# Design review of a minibinder against FliT

The target was the flagellar protein FliT from Gammaproteobacteria.

Target sequence: MTQLVQNLNLALELSQEIVRLAGEKRWSDMDELDRQRMRILESIFADPEMRTGHRDFEDQLEQIVALNNQAMAICTEAREGVIQDGKRLKLGKEAVHAYLKQSYD

Starting binder sequence: MRLGRAAEEFLEAIKGNDPNYEEKARGVMALASLGRAISALERLPEALEAVIEEGTDEAFDRFFEVLEAIDD

All structures, and all judgments of stronger, weaker or unchanged binding, were computed rather than measured.

1. Evaluated F to A at position 10, K to Q at position 24 and S to K at position 39 of the starting binder, the first template. This variant was predicted to bind far more weakly. In helix 1, binder F10 had lain among target F45, M50, R51, H54 and L61, whereas alanine reached only F45. Binder Q24 also lacked lysine's salt bridge to target E58. Either loss could have mattered, and the template stayed.

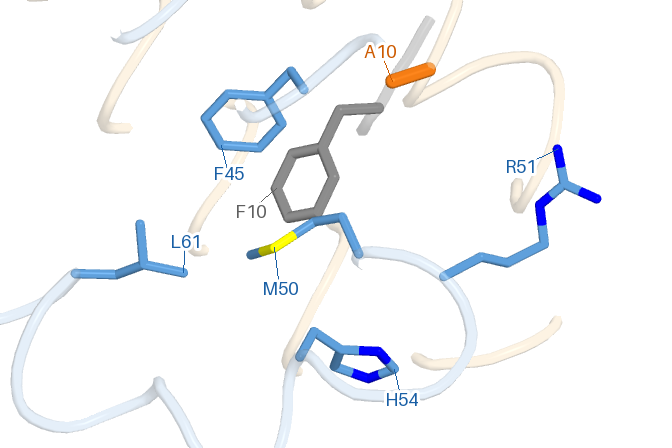
F to A at binder position 10, with the old side chain gray, the new one orange and target F45, M50, R51, H54 and L61 blue. Here and below, any dashes link polar atoms that lie close in one sampled model; the text counts only contacts that most of the models share.

2. Judged against the template, F to Y at position 10, E to K at position 42 and F to K at position 60 conferred no clear change in predicted binding. Binder Y10 kept the aromatic contacts, and binder K42 turned a like-charge pairing with target D31 into a salt bridge, though near the positive target R35. Binder K60 let go of target L89, K90 and K93. Gains and losses may have cancelled, and nothing was kept.

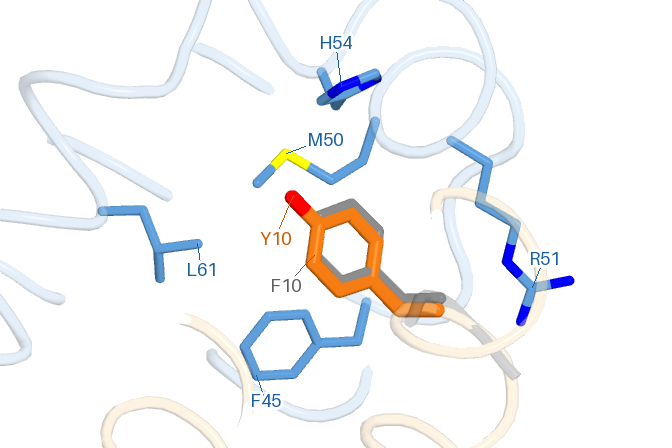
F to Y at binder position 10, with target F45, M50, R51, H54 and L61.

3. If I had to sum up the prediction for L to M at position 3, L to F at position 41 and E to D at position 42 in a word, it would be neutral. Binder M3 and F41 preserved the leucines' contacts, the latter with target W27, C75, A78 and R79, suggesting room for other hydrophobic shapes. The shorter binder D42 no longer reached target W27 or S28. The template stood.

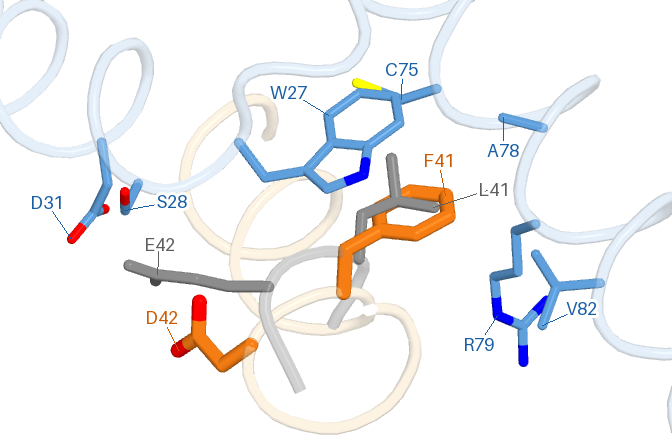
L to F at binder position 41 and E to D at position 42, with target W27, S28, D31, C75, A78 and R79.

4. Evaluated R to K at position 2, E to K at position 42 and I to D at position 70. This binder was predicted to bind about as strongly as the template, which was retained. Binder K42 again paired with target D31 near R35, while binder K2 lost the salt bridge to target E42 and binder D70 left target R79. One ion pair had apparently been traded for another.

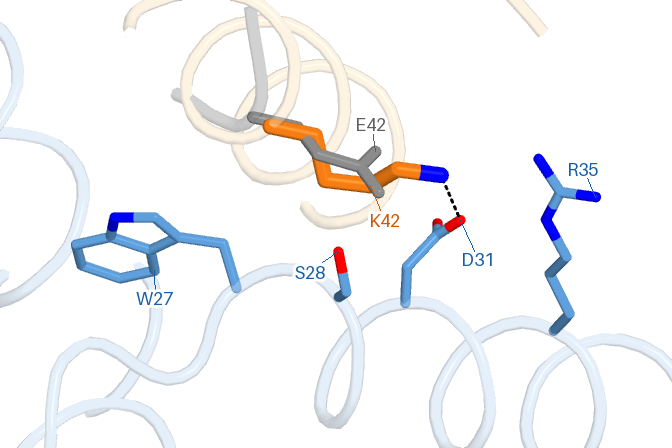
E to K at binder position 42, with target W27, S28, D31 and R35.

5. Judged against the template, F to Y at position 10, F to I at position 60 and F to E at position 64 left modelled binding about level. Tyrosine again matched the original ring's contacts. In helix 3, binder I60 and E64 only grazed target K93 and K90, respectively, so the rings they replaced probably contributed little. None of these replacements went forward.

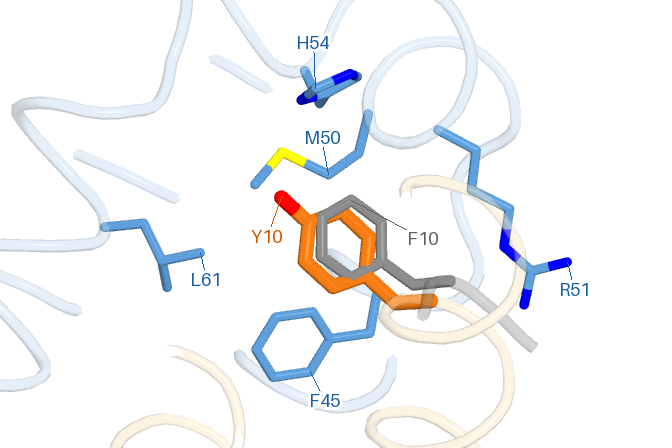
F to Y at binder position 10, among target F45, M50, R51, H54 and L61.

6. In a word, the prediction for I to Q at position 70 and D to L at position 71 was neutral. Binder Q70 lost touch with target R79, while binder L71 rested against that arginine in place of a salt bridge. The ion pair at this end of helix 3 seemed dispensable, and the template was unchanged.

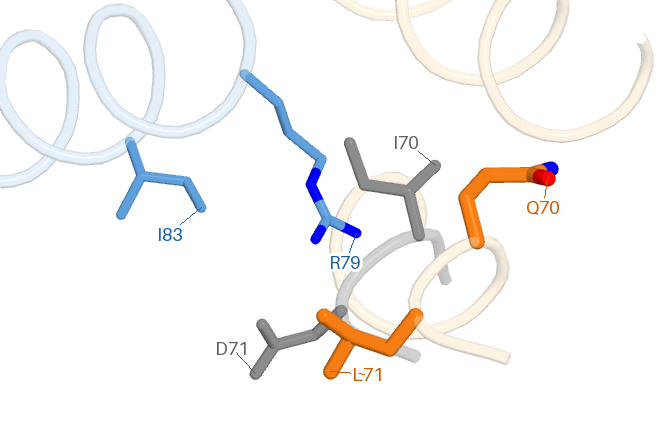
D to L at binder position 71 and I to Q at position 70, with target R79 and I83.

7. Evaluated I to V at position 38 and F to M at position 60. Computed binding roughly matched the template's, and neither was kept. Binder V38 stayed against target M30 and D31 and exchanged D34 for W27, while binder L34 picked up target M30 and D34, perhaps compensating for the smaller valine. Binder M60 held only target L89.

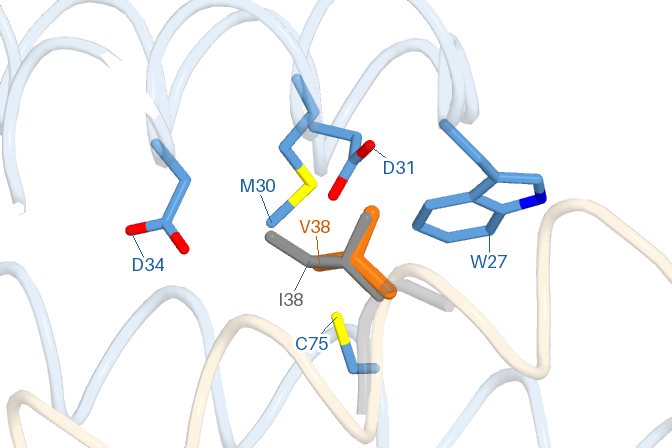
I to V at binder position 38, with target W27, M30, D31 and D34.

8. Judged against the template, L to G at position 31, L to M at position 41 and F to I at position 63 greatly diminished predicted binding and were dropped. The binder could not be placed reliably, leaving no new contacts to interpret. Binder L31 had sat against target L41, F45, V65 and N68. Glycine removes that side chain and tends to destabilize helices, making it a plausible but unproven cause.

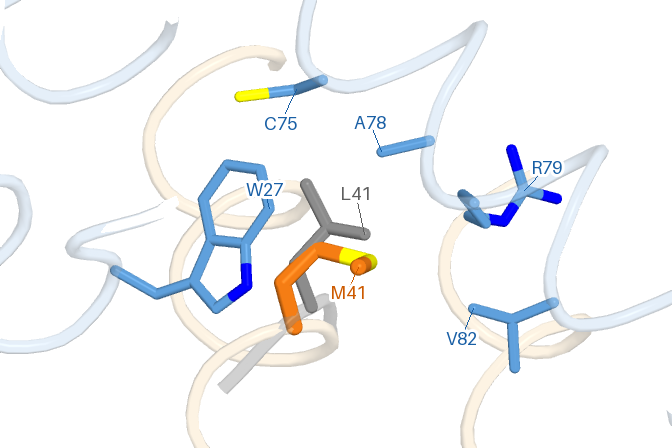
L to M at binder position 41, with target W27, C75, A78, R79 and V82.

9. Summed up in a word, T to S at position 56 and I to L at position 70 were predicted to be neutral. Both were conservative: binder L70 leaned on target R79 as isoleucine had, and binder S56, in a loop, merely brushed target K93. The template remained.

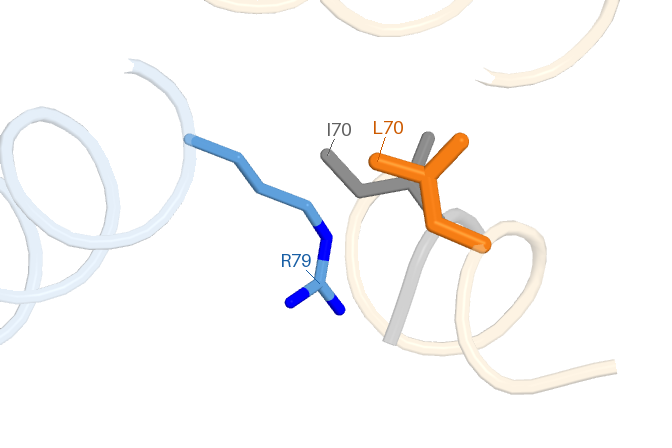
I to L at binder position 70, with target R79.

10. Evaluated P to L at position 45 and F to S at position 63. This binder was predicted to bind more strongly and became the template. Binder P45 had made no lasting contact, whereas leucine reached target W27 and V82. Binder S63 gave up the ring's contacts with target V82 and G86. Added hydrophobic contact and removal of a proline from helix 2 probably outweighed that loss, though neither replacement was tested alone.

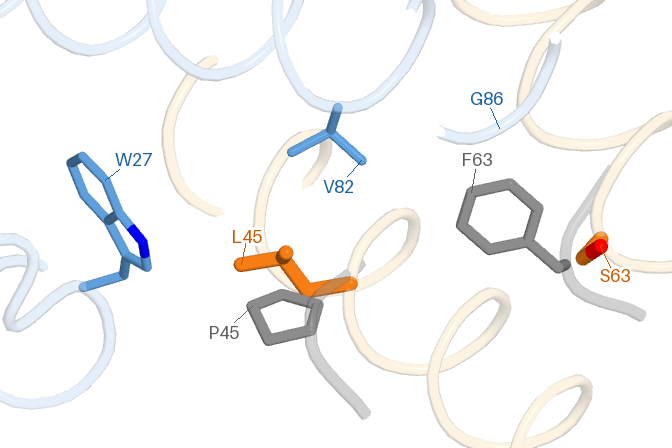
P to L at binder position 45 and F to S at position 63, with target W27, V82 and G86.

11. Judged against the new template, A to G at position 6 and L to F at position 67 conferred much weaker predicted binding and were discarded. The binder docked differently: its G6 lost target E42, and its residue 67 moved from target V82, I83 and G86 to M38, L41, E42 and F45. Glycine may have loosened helix 1, or the ring may not have fitted leucine's site.

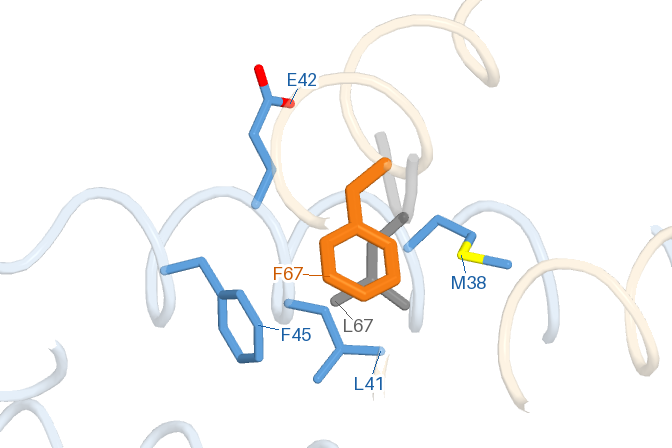
L to F at binder position 67, with the old binder laid onto the new pose beside target M38, L41, E42 and F45.

12. My short verdict on L to E at position 31 and E to M at position 68, as predicted, was far worse. Binder L31 had nestled among target L41, F45, I64, V65 and N68, but glutamate only skimmed N68. The pose shifted, binder L3 lost its hydrophobic partners, and binder M68 met target K87. As with glycine, the likely problem was taking leucine from a largely nonpolar site. Neither was kept.

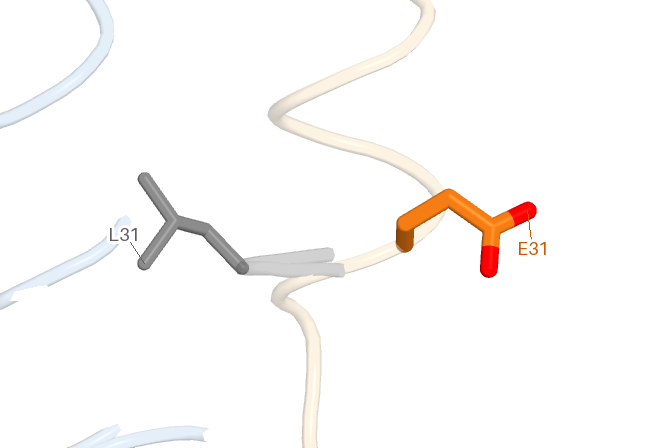
L to E at binder position 31, with the old binder laid onto the new pose and no target residue near enough to draw.

13. Evaluated R to E at position 2, L to N at position 34 and E to V at position 42. This binder was expected to bind more weakly than the template and was set aside. Binder E2 placed a negative charge beside target E42. Binder N34 hydrogen-bonded to target N68 but left D34 and A71, and binder L31 lost target F45 and V65. Binder V42 removed a like charge near target D31, apparently without making up the difference.

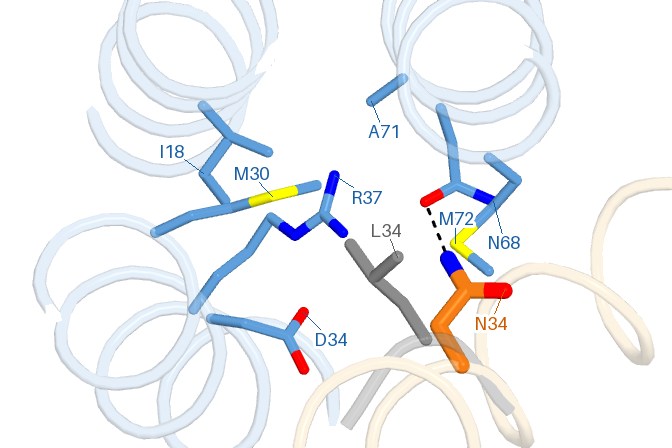
L to N at binder position 34, with target D34, N68, A71 and M72.

14. Judged against the template, L to I at position 44, T to A at position 56 and S to F at position 63 conferred improved predicted binding, and this variant became the template. The restored binder F63 covered target V82, I83 and G86, binder I44 kept target V82, and binder A56 lightly touched target K93. Elsewhere, binder L48 reached target D85 and binder G55 gained a backbone hydrogen bond to target K93. The ring's return was a plausible contributor, but was not isolated.

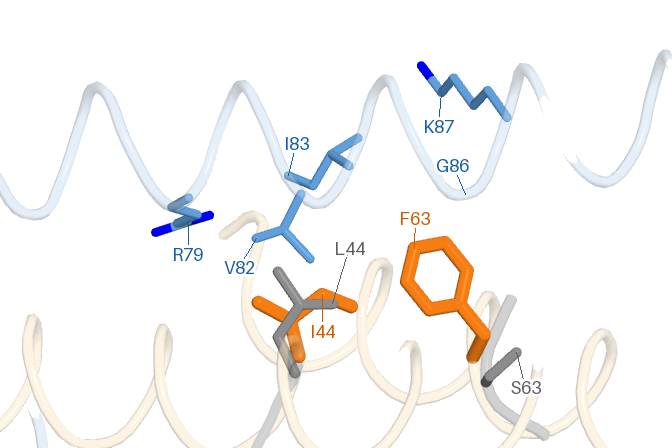
L to I at binder position 44 and S to F at position 63, with target V82, I83 and G86.

15. Put briefly, the prediction for I to K at position 38, I to F at position 44 and L to F at position 48 was far worse, and all were dropped. Binder K38 formed a salt bridge with target D31, binder F44 moved from target V82 to R79 and I83, and binder F48 added target G86 and L89. These contacts did not explain the fall, although losses elsewhere, including binder G35's backbone hydrogen bond to target D34, hinted at crowding.

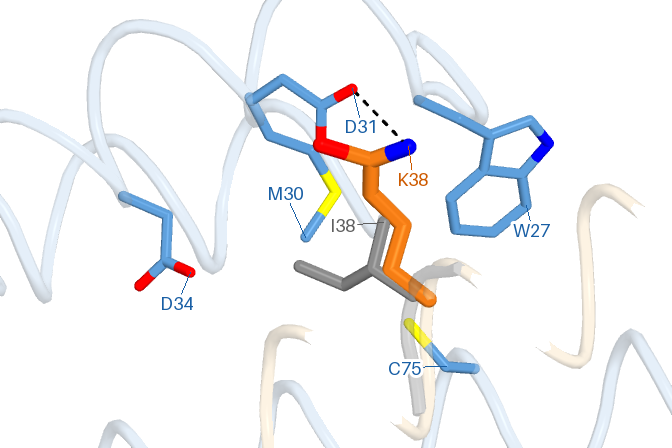
I to K at binder position 38, with target W27, M30, D31 and D34.

16. Evaluated K to R at position 24 and L to P at position 67. This binder was modelled as binding far more weakly than the template, in another pose. Binder residue 24 left target H54 and E58 for L89, and binder P67 lost target I83. Proline probably disrupted helix 3, though arginine could not be cleared of blame. Neither went forward.

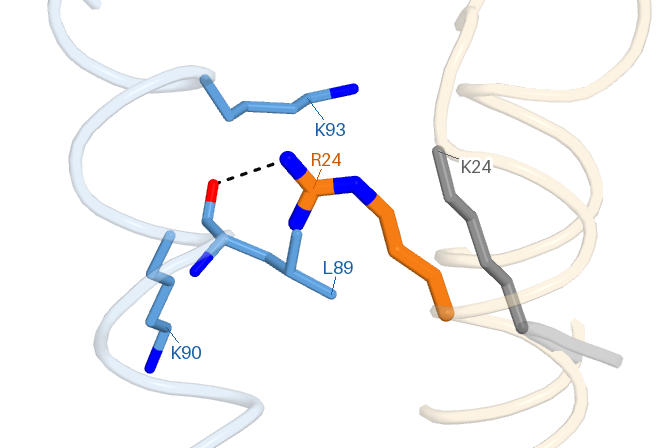
K to R at binder position 24, with the old binder laid onto the new pose beside target L89, K90 and K93.

17. Judged against the template, L to Q at position 41, I to V at position 44 and D to R at position 71 sharply reduced predicted binding and were rejected. In a changed pose, binder Q41 abandoned the patch around target W27 and C75 and hydrogen-bonded to target D34 and R37. Binder V44 left target V82, and binder R71 lost the salt bridge to target R79. Since phenylalanine had been tolerated at binder position 41, polarity there was a reasonable suspect.

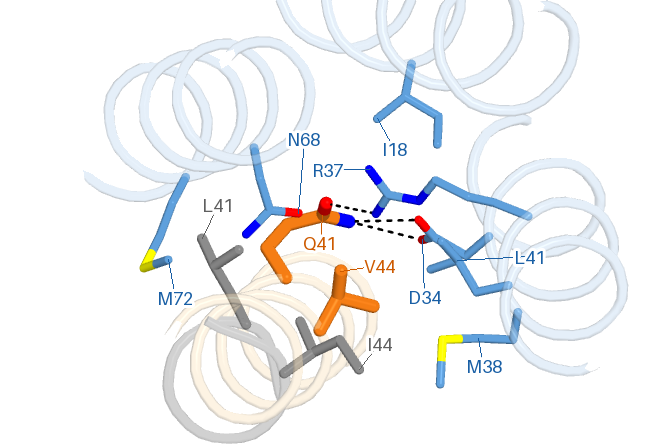
L to Q at binder position 41 and I to V at position 44, with the old binder laid onto the new pose beside target D34, R37, M38, N68 and M72.

18. If I had to sum up I to F at position 44 and L to V at position 45, the prediction would be much worse. The binder again changed pose, with both residues leaving target V82: binder F44 lay by target R37, M38, L41, I64 and N68, and binder V45 by target V65. The ring may have been too bulky, or valine too short to span target W27 and V82. The template stood.

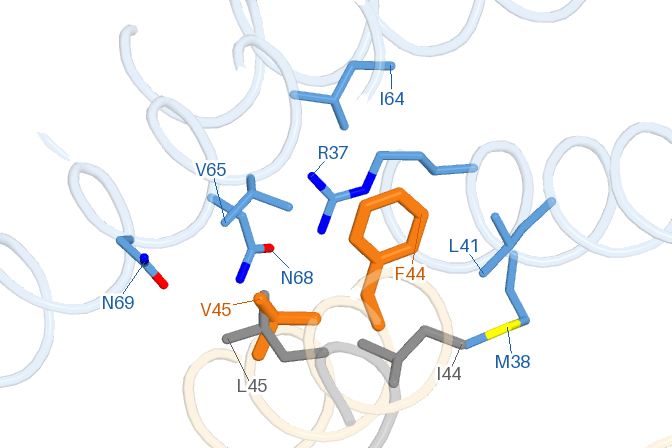
I to F at binder position 44 and L to V at position 45, with the old binder laid onto the new pose beside target R37, M38, L41, I64, V65 and N68.

The best design overall was variant 14: MRLGRAAEEFLEAIKGNDPNYEEKARGVMALASLGRAISALERILEALEAVIEEGADEAFDRFFEVLEAIDD

It carried L to I at position 44, P to L at position 45 and T to A at position 56. Its predicted binding was far better than the starting binder's, and its interface was modelled with confidence.

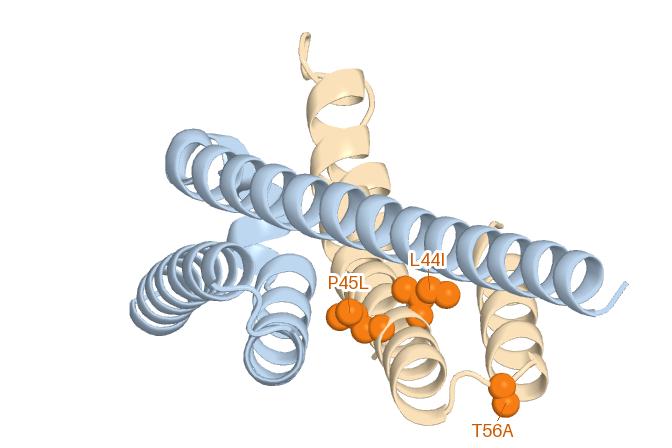
The final complex, with the target pale blue, the binder pale orange and side chains that differ from the start as orange spheres.

The predictions favored hydrophobic side chains on intact helices, although replacements always came in groups, so individual roles remained inferences. Around target F45, they favored an aromatic ring, F or Y, at binder position 10 and leucine at 31, supported by L or M at 3. Along binder helix 2, they favored leucine at 34, I or V at 38, and L or F at 41. Around target W27, V82 and I83, the best combination was binder I44, L45, F63 and L67. Binder K24 paired with target E58 and was never replaced without a predicted loss, whereas binder positions 42, 60, 64, 70 and 71 accepted quite different chemistry.

The predictions argued against variants with alanine at binder position 10, glycine or glutamate at 31, polar or charged residues at 34, 38 or 41, phenylalanine at 44 or 67, and glycine or proline introduced into a helix.